# Side-chain changes in a nanobody designed against an ASCH domain-containing protein

The target is an ASCH domain-containing protein from a Candidatus Bathyarchaeota archaeon.

Target sequence: MPLFMVKKEAFDSCRFGKRDVDLRAVKPQWKNSKVGDIATIQCGRNLLRKRITKVHRGSLARIFKDVNYKRIFPEASTVFEAVRATRELYPDADEFMAFELEDII

Starting nanobody, numbered sequentially along the chain: QVQLVETGGGLVQAGGSLRLSCAASGNFFSILSMGWYRQAPGKQRELVAAISRVGSTLYADSVQGRFTISRDNAKNAVYLQMNSLTPEDTAVYFCNAFVRSRGRGGGGEDYWGQGTQVTVSS

A model of the two together, with the target as the first chain:
């Protein structure tokens, strides 16, 4: 039952399917989240519910080798932009999780 | 592998209405979202309206309240009802779909229709 707080752009990207992977530094609130769990994506009062279909864990380099960076940062034109955006959010993190998400129909 | 076919464009007087239709065909796993973009001469293509797989909508400010996007998932079709048209709405309108292909890796790709001309005369 992880809760992923995001900015408006990320929320809209998730709503329309452009952003279907959520990338986080490993932290207690989602480190035990698993395939099949329902994740909530929140921006202000707006909520989306998605099903976790795959979990990746490792270094940022490993994550971007296995997951196309545009699935996390659709606005990025290069993987280097995606890495920079991640480092701005998590300047001290060494280990990350990526959660693949699917619409609940 | 996915084809989008638009219909419904044309010439209309200001204040009038048009309804655009677009159907997707081909080999795909799912259509994650559909929408309409438009491009006037000398301008960049801009989003007009989008609709998610579950029916959530988004409109450009300039068309909010006048245009309505809708979707028929069984037919893989998207529609744009355009009311209270003005000459500023004159553009080529493009159907868009963000489509997940069958196979590994997940994610999607944008597909575009050929465009349909909408011309609004004074």
């Amino acid at each position: 039952m992880p809760l992923f707080m995001v900015k408006k752009e990320a929320f809209d990207s998730c709503r329309f399917g452009k952003r279907d992977v959520d990338l986080r530094a490993v932290k207690p609130q989602w480190k035990n989240s698993k395939v099949g769990d329902i994740a909530t994506i929140q921006c202000g009062r707006n909520l989306l519910r998605k099903r976790i279909t795959k979990v990746h864990r490792g270094s940022l380099a490993r994550i971007f080798k296995d997951v196309n960076y545009k699935r996390i940062f659709p606005e990025a034109s290069t993987v280097f932009e995606a890495v920079r955006a991640t480092r701005e959010l998590y300047p001290d993190a060494d280990e990350f999780m990526a959660f693949e998400l699917e619409d609940i129909i | 592998q996915v084809q989008l076919v638009e219909t419904g464009g044309g010439l209309v007087q200001a204040g009038g209405s048009l309804r655009l239709s677009c159907a997707a065909s081909g080999n795909f796993f799912s259509i994650l979202s559909m929408g309409w973009y438009r491009q006037a001469p000398g301008k960049q293509r801009e989003l007009v309206a989008a609709i998610s797989r579950v029916g959530s909508t988004l409109y450009a400010d300039s068309v909010q309240g006048r245009f309505t996007i809708s979707r028929d998932n069984a037919k893989n079709a998207v529609y744009l009802q355009m009311n209270s048209l003005t000459p500023e709405d004159t553009a080529v309108y493009f159907c868009n779909a963000f489509v997940r292909s069958r196979g590994r890796g997940g994610g999607g790709e944008d597909y575009w229709g050929q465009g349909t001309q909408v011309t609004v005369s004074s």

All structures and effects on binding described here are computed predictions, not laboratory measurements.

## Contacts across the three binding loops

The first mutant changes the binder's glycine 105 to asparagine, in CDR3, where the glycine backbone hydrogen-bonds to target Arg71. Under this change, predicted binding is better, and the mutant becomes the parent. Asn105 only grazes Arg71. Elsewhere, binder Ser56 gains a hydrogen bond to target Arg15, while binder Arg100 loses its salt bridge to target Asp20. These contacts do not clearly explain the gain.

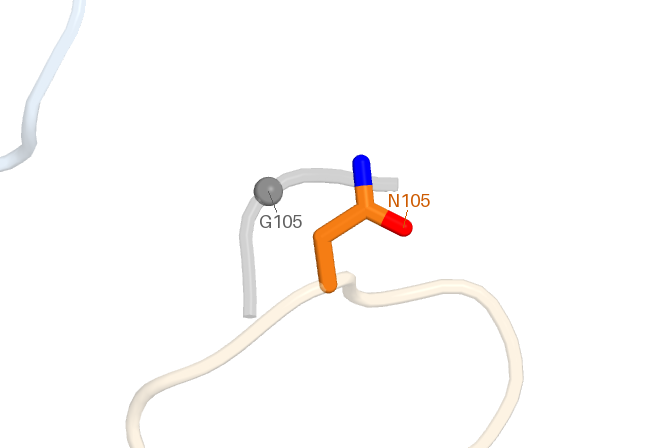
Glycine 105 to asparagine, with the old side chain gray and the new one orange; target residues, blue in other close-ups, are too distant to be drawn. In every panel, a dashed line is a polar contact in that particular model; a bond that most other predictions lack is treated as absent in the text.

The next mutant combines leucine 32 to arginine in CDR1 with threonine 57 to proline and leucine 58 to lysine in CDR2. Leu32 rests against target Gly17, the Thr57 backbone hydrogen-bonds to target Arg15, and Leu58 lies on target Phe16. The combination is predicted to benefit binding, and all three changes are carried forward.

Arg32 adds a hydrogen bond to the Gly17 backbone and salt bridges to target Asp20 and Glu102. Pro57 keeps the backbone bond. Lys58 still covers Phe16 and pairs with target Asp12, although it nears target Lys8. Binder Asn105 also gains a bond to the backbone of target Asp66. The added polar contacts may help, but no single change can be credited.

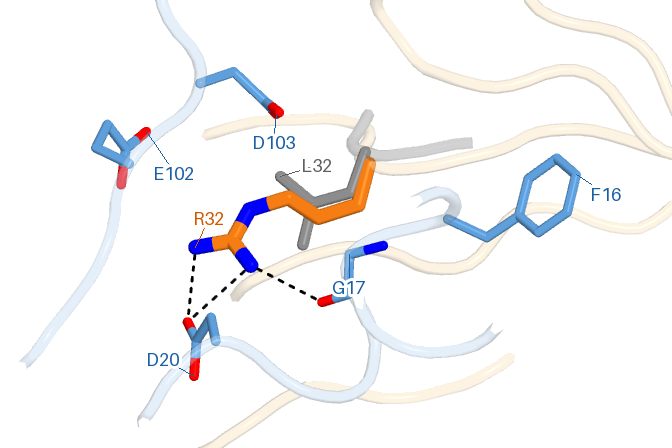
Leucine 32 to arginine, with target Phe16, Gly17, Asp20, Glu102 and Asp103.

Serine 33 to isoleucine, alanine 50 to tyrosine and phenylalanine 98 to aspartate alter one position in each loop. Ser33 and Ala50 both touch target Phe16, with Ser33 also hydrogen-bonding to its backbone, and Phe98 lies against target Gly17 and Lys18. In this variant, the modelled interaction is strongly disfavoured, and no reliable binding arrangement emerges. Crowding around Phe16 and loss of the Phe98 ring are both plausible causes.

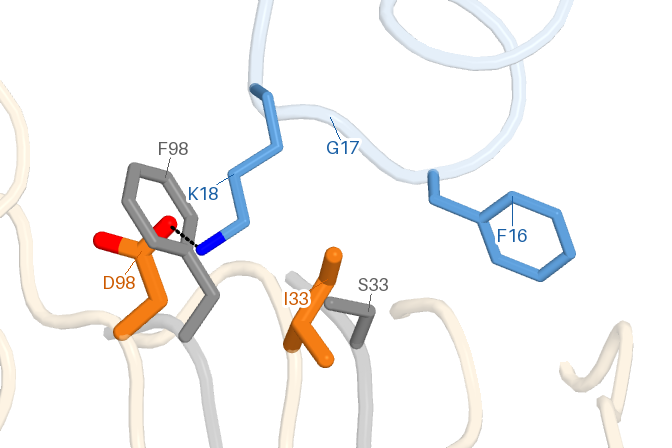
Serine 33 to isoleucine and phenylalanine 98 to aspartate, with target Phe16, Gly17 and Lys18.

Asparagine 105 to tyrosine replaces a CDR3 residue that, in this parent, hydrogen-bonds to the backbones of target Asp66 and Asn68 and touches Val67. Predicted binding is essentially preserved, and the parent stays. Tyr105 leans on Asp66 and keeps a bond from its own backbone to Asn68. Ring contact may compensate for the lost side-chain bonds.

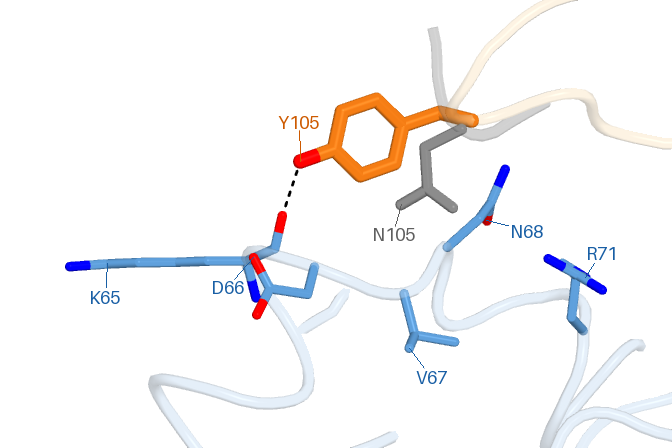
Asparagine 105 to tyrosine, with target Lys65, Asp66, Val67, Asn68 and Arg71.

Alanine 50 to serine is paired with aspartate 110 to phenylalanine. Ala50 contacts target Phe16, while Asp110, in CDR3, only brushes target Lys18 in this parent. The pair severely compromises predicted affinity, and the binder cannot be placed with confidence. A hydroxyl may suit the Phe16 ring poorly, or removing a negative charge near Lys18 may cost more than that light contact suggests.

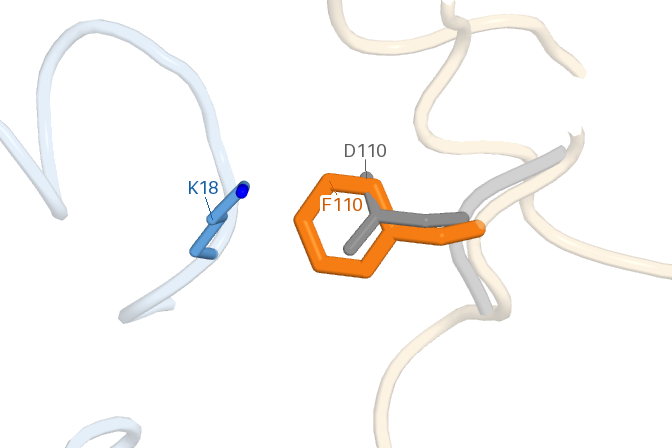
Aspartate 110 to phenylalanine, with the mutant laid onto the parent's pose beside target Lys18.

Proline 57 to threonine is then combined with asparagine 105 to tyrosine. The Pro57 backbone bonds to target Arg15, and Asn105 bonds to target Asp66 and Asn68. Under these changes, computed binding is worse. Thr57 merely skims target Phe16, binder Ser56 loses its hydrogen bond to Arg15, and Tyr105 keeps only its backbone bond to Asn68. Since Tyr105 alone is neutral, position 57 is the likelier cause. Proline restricts the backbone and may hold CDR2 in place against Arg15.

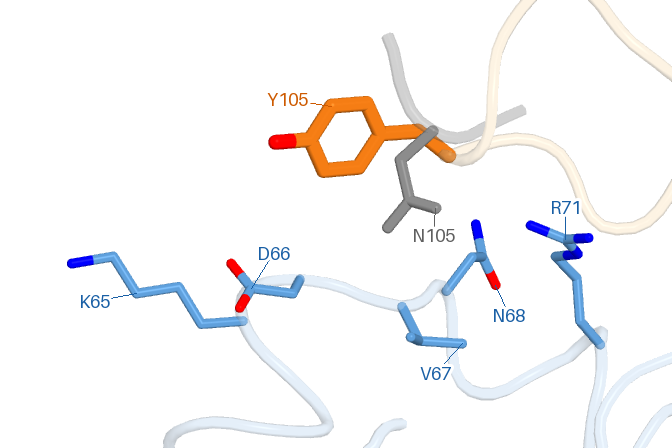
Asparagine 105 to tyrosine in the double mutant, with target Lys65, Asp66, Val67, Asn68 and Arg71.

## CDR2 and its neighbours

Isoleucine 51 to tyrosine, arginine 53 to isoleucine and proline 57 to aspartate all fall in CDR2. Ile51 has only marginal contact with target Phe16. Arg53 forms a salt bridge with target Glu102 and lies along Asp103 and Ile105, and Pro57 bonds to target Arg15. The set is predicted to be highly detrimental, leaving no dependable model of the complex. The lost charge and a reshaped loop could each contribute.

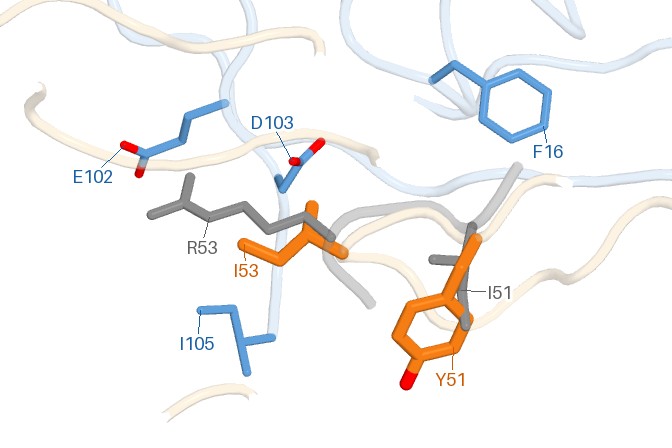
Arginine 53 to isoleucine and isoleucine 51 to tyrosine, with target Phe16, Glu102, Asp103 and Ile105.

Another mutant carries serine 52 to tyrosine and, in CDR3, glycine 107 to leucine. Ser52 sits against target Arg15 and Phe16, and Gly107 is just within reach of target Asn68. The interaction is expected to be strongly disfavoured, and the binder's position becomes uncertain. Tyrosine may be too large for the space at 52, though leucine could also distort the glycine-rich CDR3.

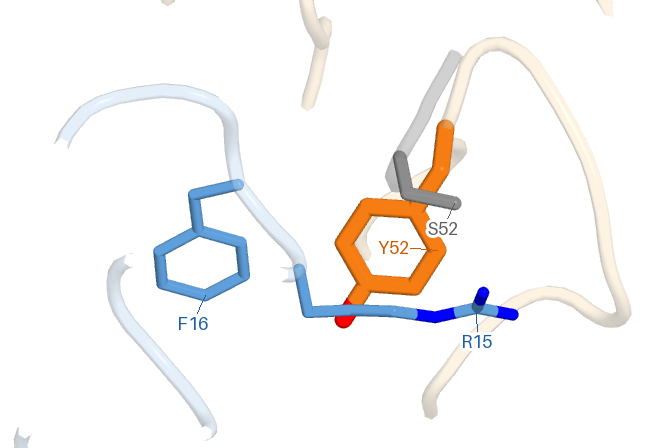
Serine 52 to tyrosine, with target Arg15 and Phe16.

Serine 52 to asparagine comes with aspartate 110 to tyrosine, affecting the same contact with target Arg15 and Phe16 and the light one with target Lys18. Predicted binding is greatly diminished, again without a trustworthy pose. Both mutants that enlarge Ser52 fare badly, as do both that make position 110 aromatic, but neither position is tested alone.

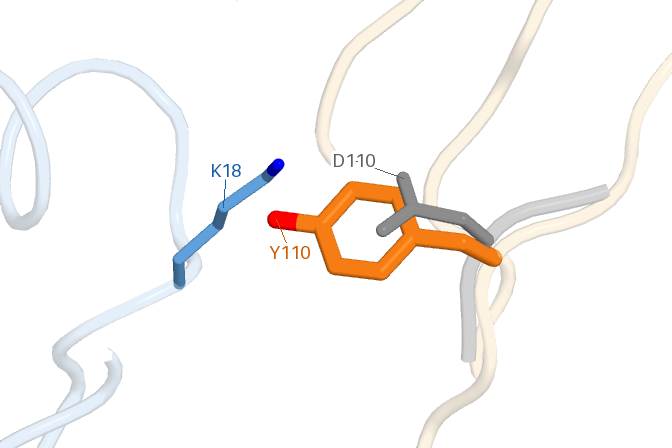
Aspartate 110 to tyrosine, with the mutant laid onto the parent's pose beside target Lys18.

Serine 33 to proline changes the CDR1 residue that touches target Phe16 and hydrogen-bonds to its backbone. The mutation compromises predicted affinity. Pro33 contacts Phe16 and target Lys18, but the hydrogen bond is gone and the binder shifts. Its Ser52 leaves target Arg15, and its Arg53 leaves target Asp103 and Ile105. Proline has neither a hydroxyl nor a backbone NH to donate a hydrogen bond, which may explain the slippage.

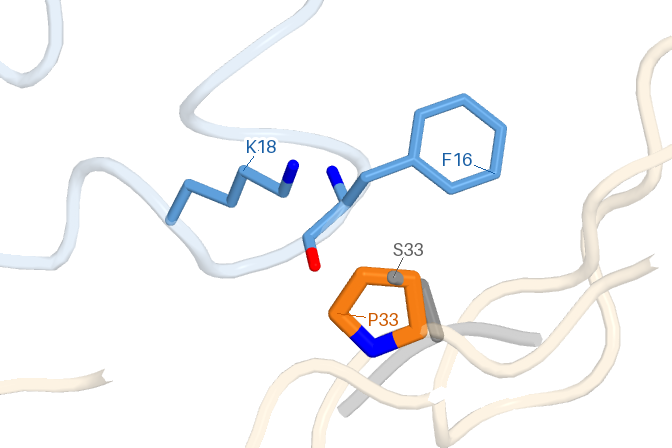
Serine 33 to proline, with target Phe16 and Lys18.

Arginine 53 to lysine keeps the positive charge of the residue that meets target Glu102, Asp103 and Ile105. Under this change, modelled binding is worse. Of those partners, Lys53 retains only Ile105. Charge alone appears insufficient, and arginine's longer reach and broad guanidinium group probably suit this acidic patch better.

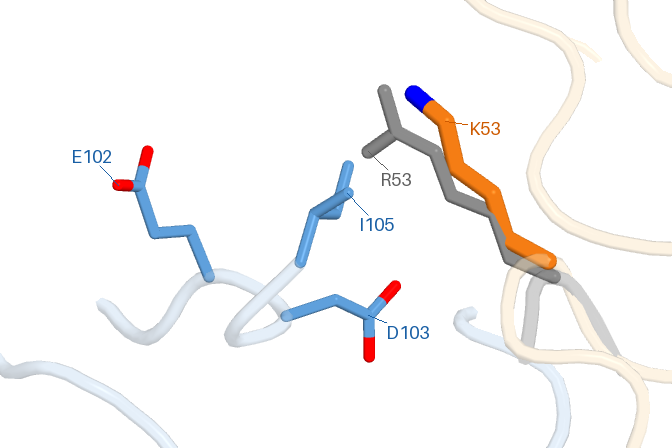
Arginine 53 to lysine, with target Glu102, Asp103 and Ile105.

Serine 33 to arginine and lysine 58 to arginine change two residues touching target Phe16, with Lys58 also paired to target Asp12. Together they are predicted to be about neutral, and the parent is retained. Arg33 bonds to Phe16 backbone to backbone, and Arg58 keeps the salt bridge and ring contact. However, the arginines approach the like charges of target Lys18 and Arg15, respectively, and binder Ser52 and Ser56 no longer rest on Arg15. Position 33 can evidently accept a long, flexible side chain, perhaps because a bond to Phe16 survives.

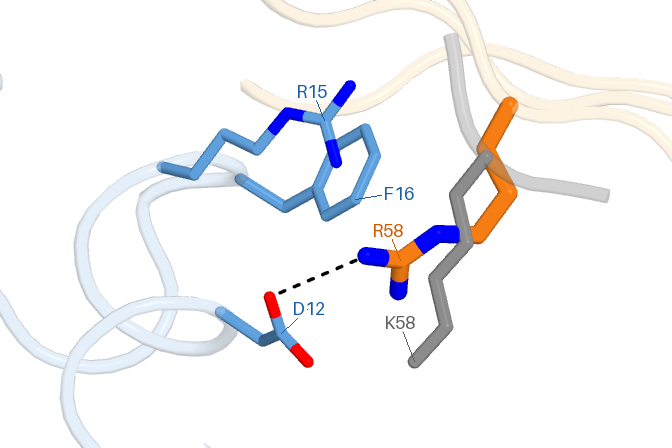
Lysine 58 to arginine, with target Asp12, Arg15 and Phe16.

## Around target Asp20, Glu102 and Arg71

Arginine 32 to asparagine replaces the CDR1 residue that bonds to the backbone of target Gly17 and forms salt bridges with target Asp20 and Glu102. The modelled interaction is largely unaffected, so the parent stands. Asn32 loses both salt bridges but still touches Gly17 and bonds to it. The salt bridges therefore seem to add little, as is common for pairs exposed to water.

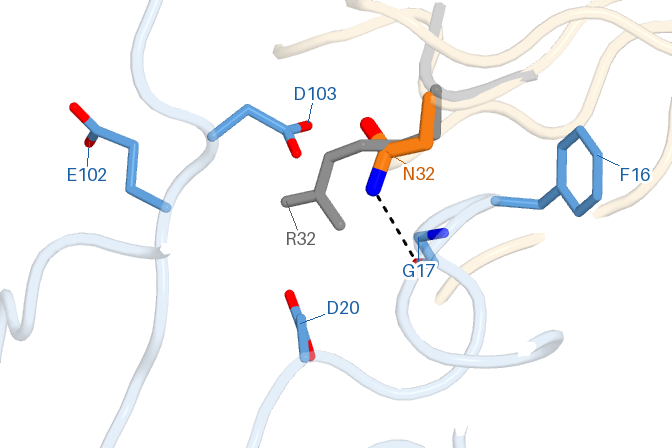
Arginine 32 to asparagine, with target Phe16, Gly17, Asp20, Glu102 and Asp103.

Arginine 100 to tryptophan and asparagine 105 to serine both lie in CDR3. Arg100 is near the like charge of target Arg71, and Asn105 bonds to target Asp66 and Asn68. Predicted binding is diminished. Trp100 rests against target Asp20 and Arg71, Ser105 keeps only a backbone bond to Asn68, and binder Ser52 and Ser56 lose their close fit against target Arg15. Any relief of charge repulsion is apparently outweighed, though the two changes cannot be separated.

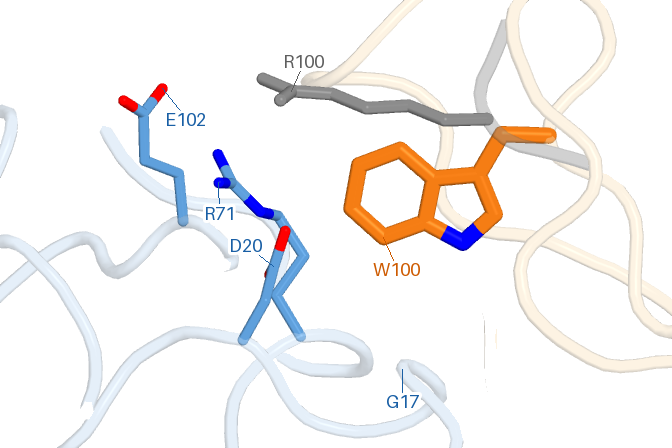
Arginine 100 to tryptophan, with target Gly17, Asp20, Arg71 and Glu102.

Arginine 53 to glutamate reverses the charge facing target Glu102, Asp103 and Ile105. The mutation sharply compromises predicted affinity. Glu53 loses the arginine's contacts and sits near the negative Asp103, while binder Ser52 and Ser56 again ease off target Arg15. Repulsion probably explains why glutamate costs more than lysine here.

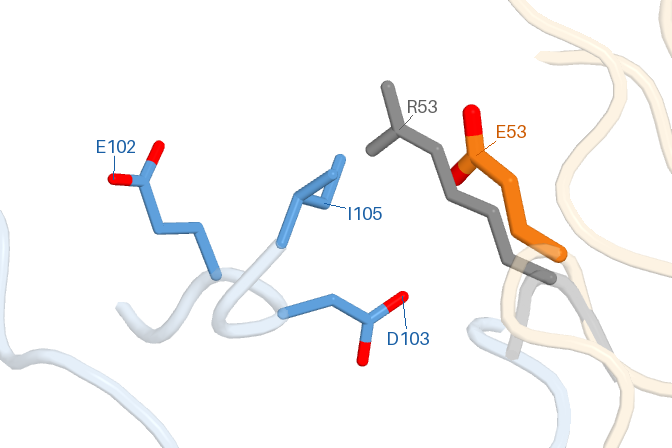
Arginine 53 to glutamate, with target Glu102, Asp103 and Ile105.

Arginine 32 to asparagine returns alongside arginine 104 to serine in CDR3. Arg32 contacts target Gly17, Asp20 and Glu102, whereas Arg104 has no consistent partner. Under these changes, computed binding is better, and this mutant becomes the parent.

Asn32 keeps its bond to Gly17. Ser104 hydrogen-bonds to target Lys54 and Glu100, and through its backbone to target Asn68 and Arg71. Binder Gly103 and Arg100 also engage Arg71, although Asn105 gives up its bond to Asp66. Because Asn32 alone is neutral, Ser104 probably drives the gain. A small, uncharged side chain may let the loop settle where arginine would meet positive charges.

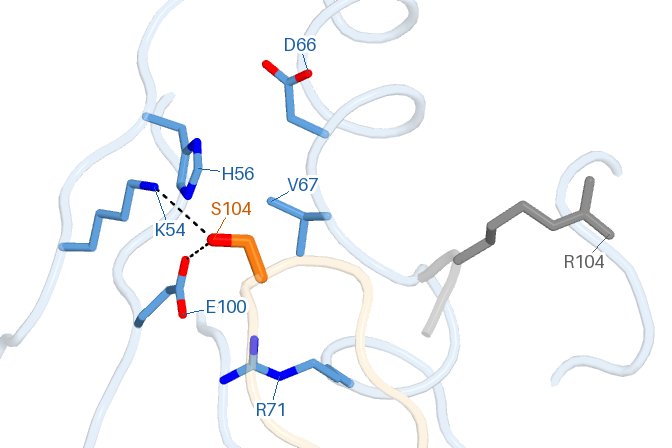
Arginine 104 to serine, with the old binder laid onto the new pose beside target Lys54, His56, Asp66, Val67, Arg71 and Glu100.

Asparagine 32 to tyrosine and serine 33 to glycine alter adjacent CDR1 residues. Asn32 bonds to target Gly17, and Ser33 touches target Phe16. The pair is predicted to be highly detrimental. Neither new residue holds a stable contact, and the binder moves. Its Tyr37, Leu47 and Tyr59 now meet target Lys18, Phe16 and Arg15, respectively, while its Ser52 and Arg53 lose contacts. CDR1 likely helps fix the binder's orientation.

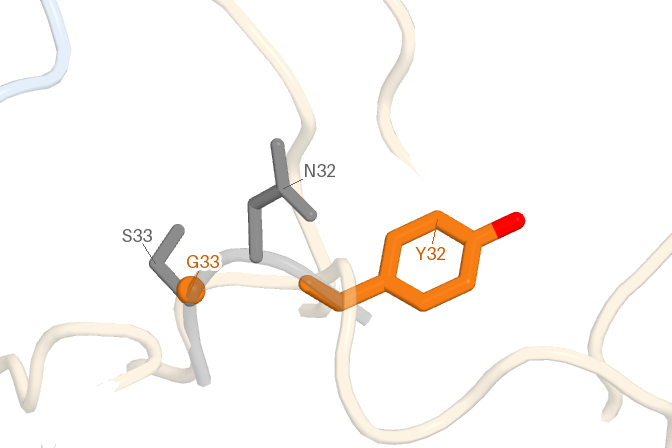
Asparagine 32 to tyrosine and serine 33 to glycine, with the old binder laid onto the new pose and no target residue near enough to draw.

## The whole interface

The best design carries Asn32, Pro57, Lys58, Ser104 and Asn105. It is predicted to bind far better than the starting nanobody, and its interface is modelled with confidence.

Final sequence: QVQLVETGGGLVQAGGSLRLSCAASGNFFSINSMGWYRQAPGKQRELVAAISRVGSPKYADSVQGRFTISRDNAKNAVYLQMNSLTPEDTAVYFCNAFVRSRGSNGGGEDYWGQGTQVTVSS

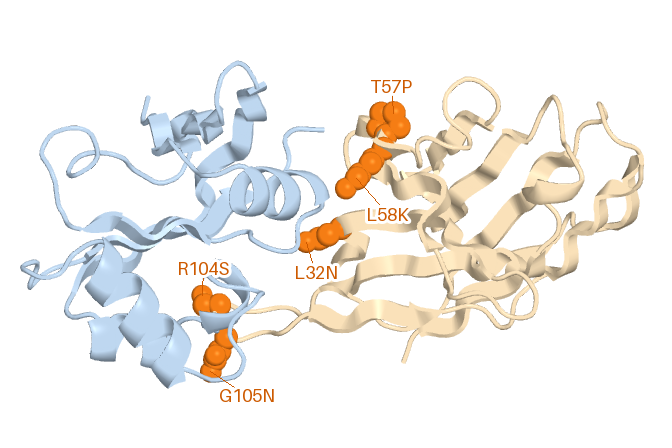
The final complex, with the target pale blue, the binder pale orange and the side chains that differ from the start as orange spheres.

The predictions favour a binder that surrounds target Phe16 and its neighbours Arg15, Gly17 and Lys18. Small binder residues at 33, 50 and 52 fit around the ring, with Lys58 alongside, Phe98 over Gly17 and Lys18, and Asp110 paired with Lys18. Most of these are tested only in combination, and arginine is tolerated at 33 and 58 together. Position 32 suits a hydrogen-bond donor to the Gly17 backbone and needs no charge. Ser56 and Pro57 hold Arg15.

The target's acidic patch at Glu102 and Asp103 favours arginine at binder position 53. In CDR3, the predictions favour serine at 104, reaching target Lys54 and Glu100, and backbone hydrogen bonds from positions 103 to 106 to target Asn68 and Arg71. Position 105 accepts asparagine or tyrosine.

The predictions argue against lysine or especially glutamate at 53, and against proline at 33. With less certainty, they also disfavour larger residues at 50 and 52, aromatic residues at 110, and replacing Pro57.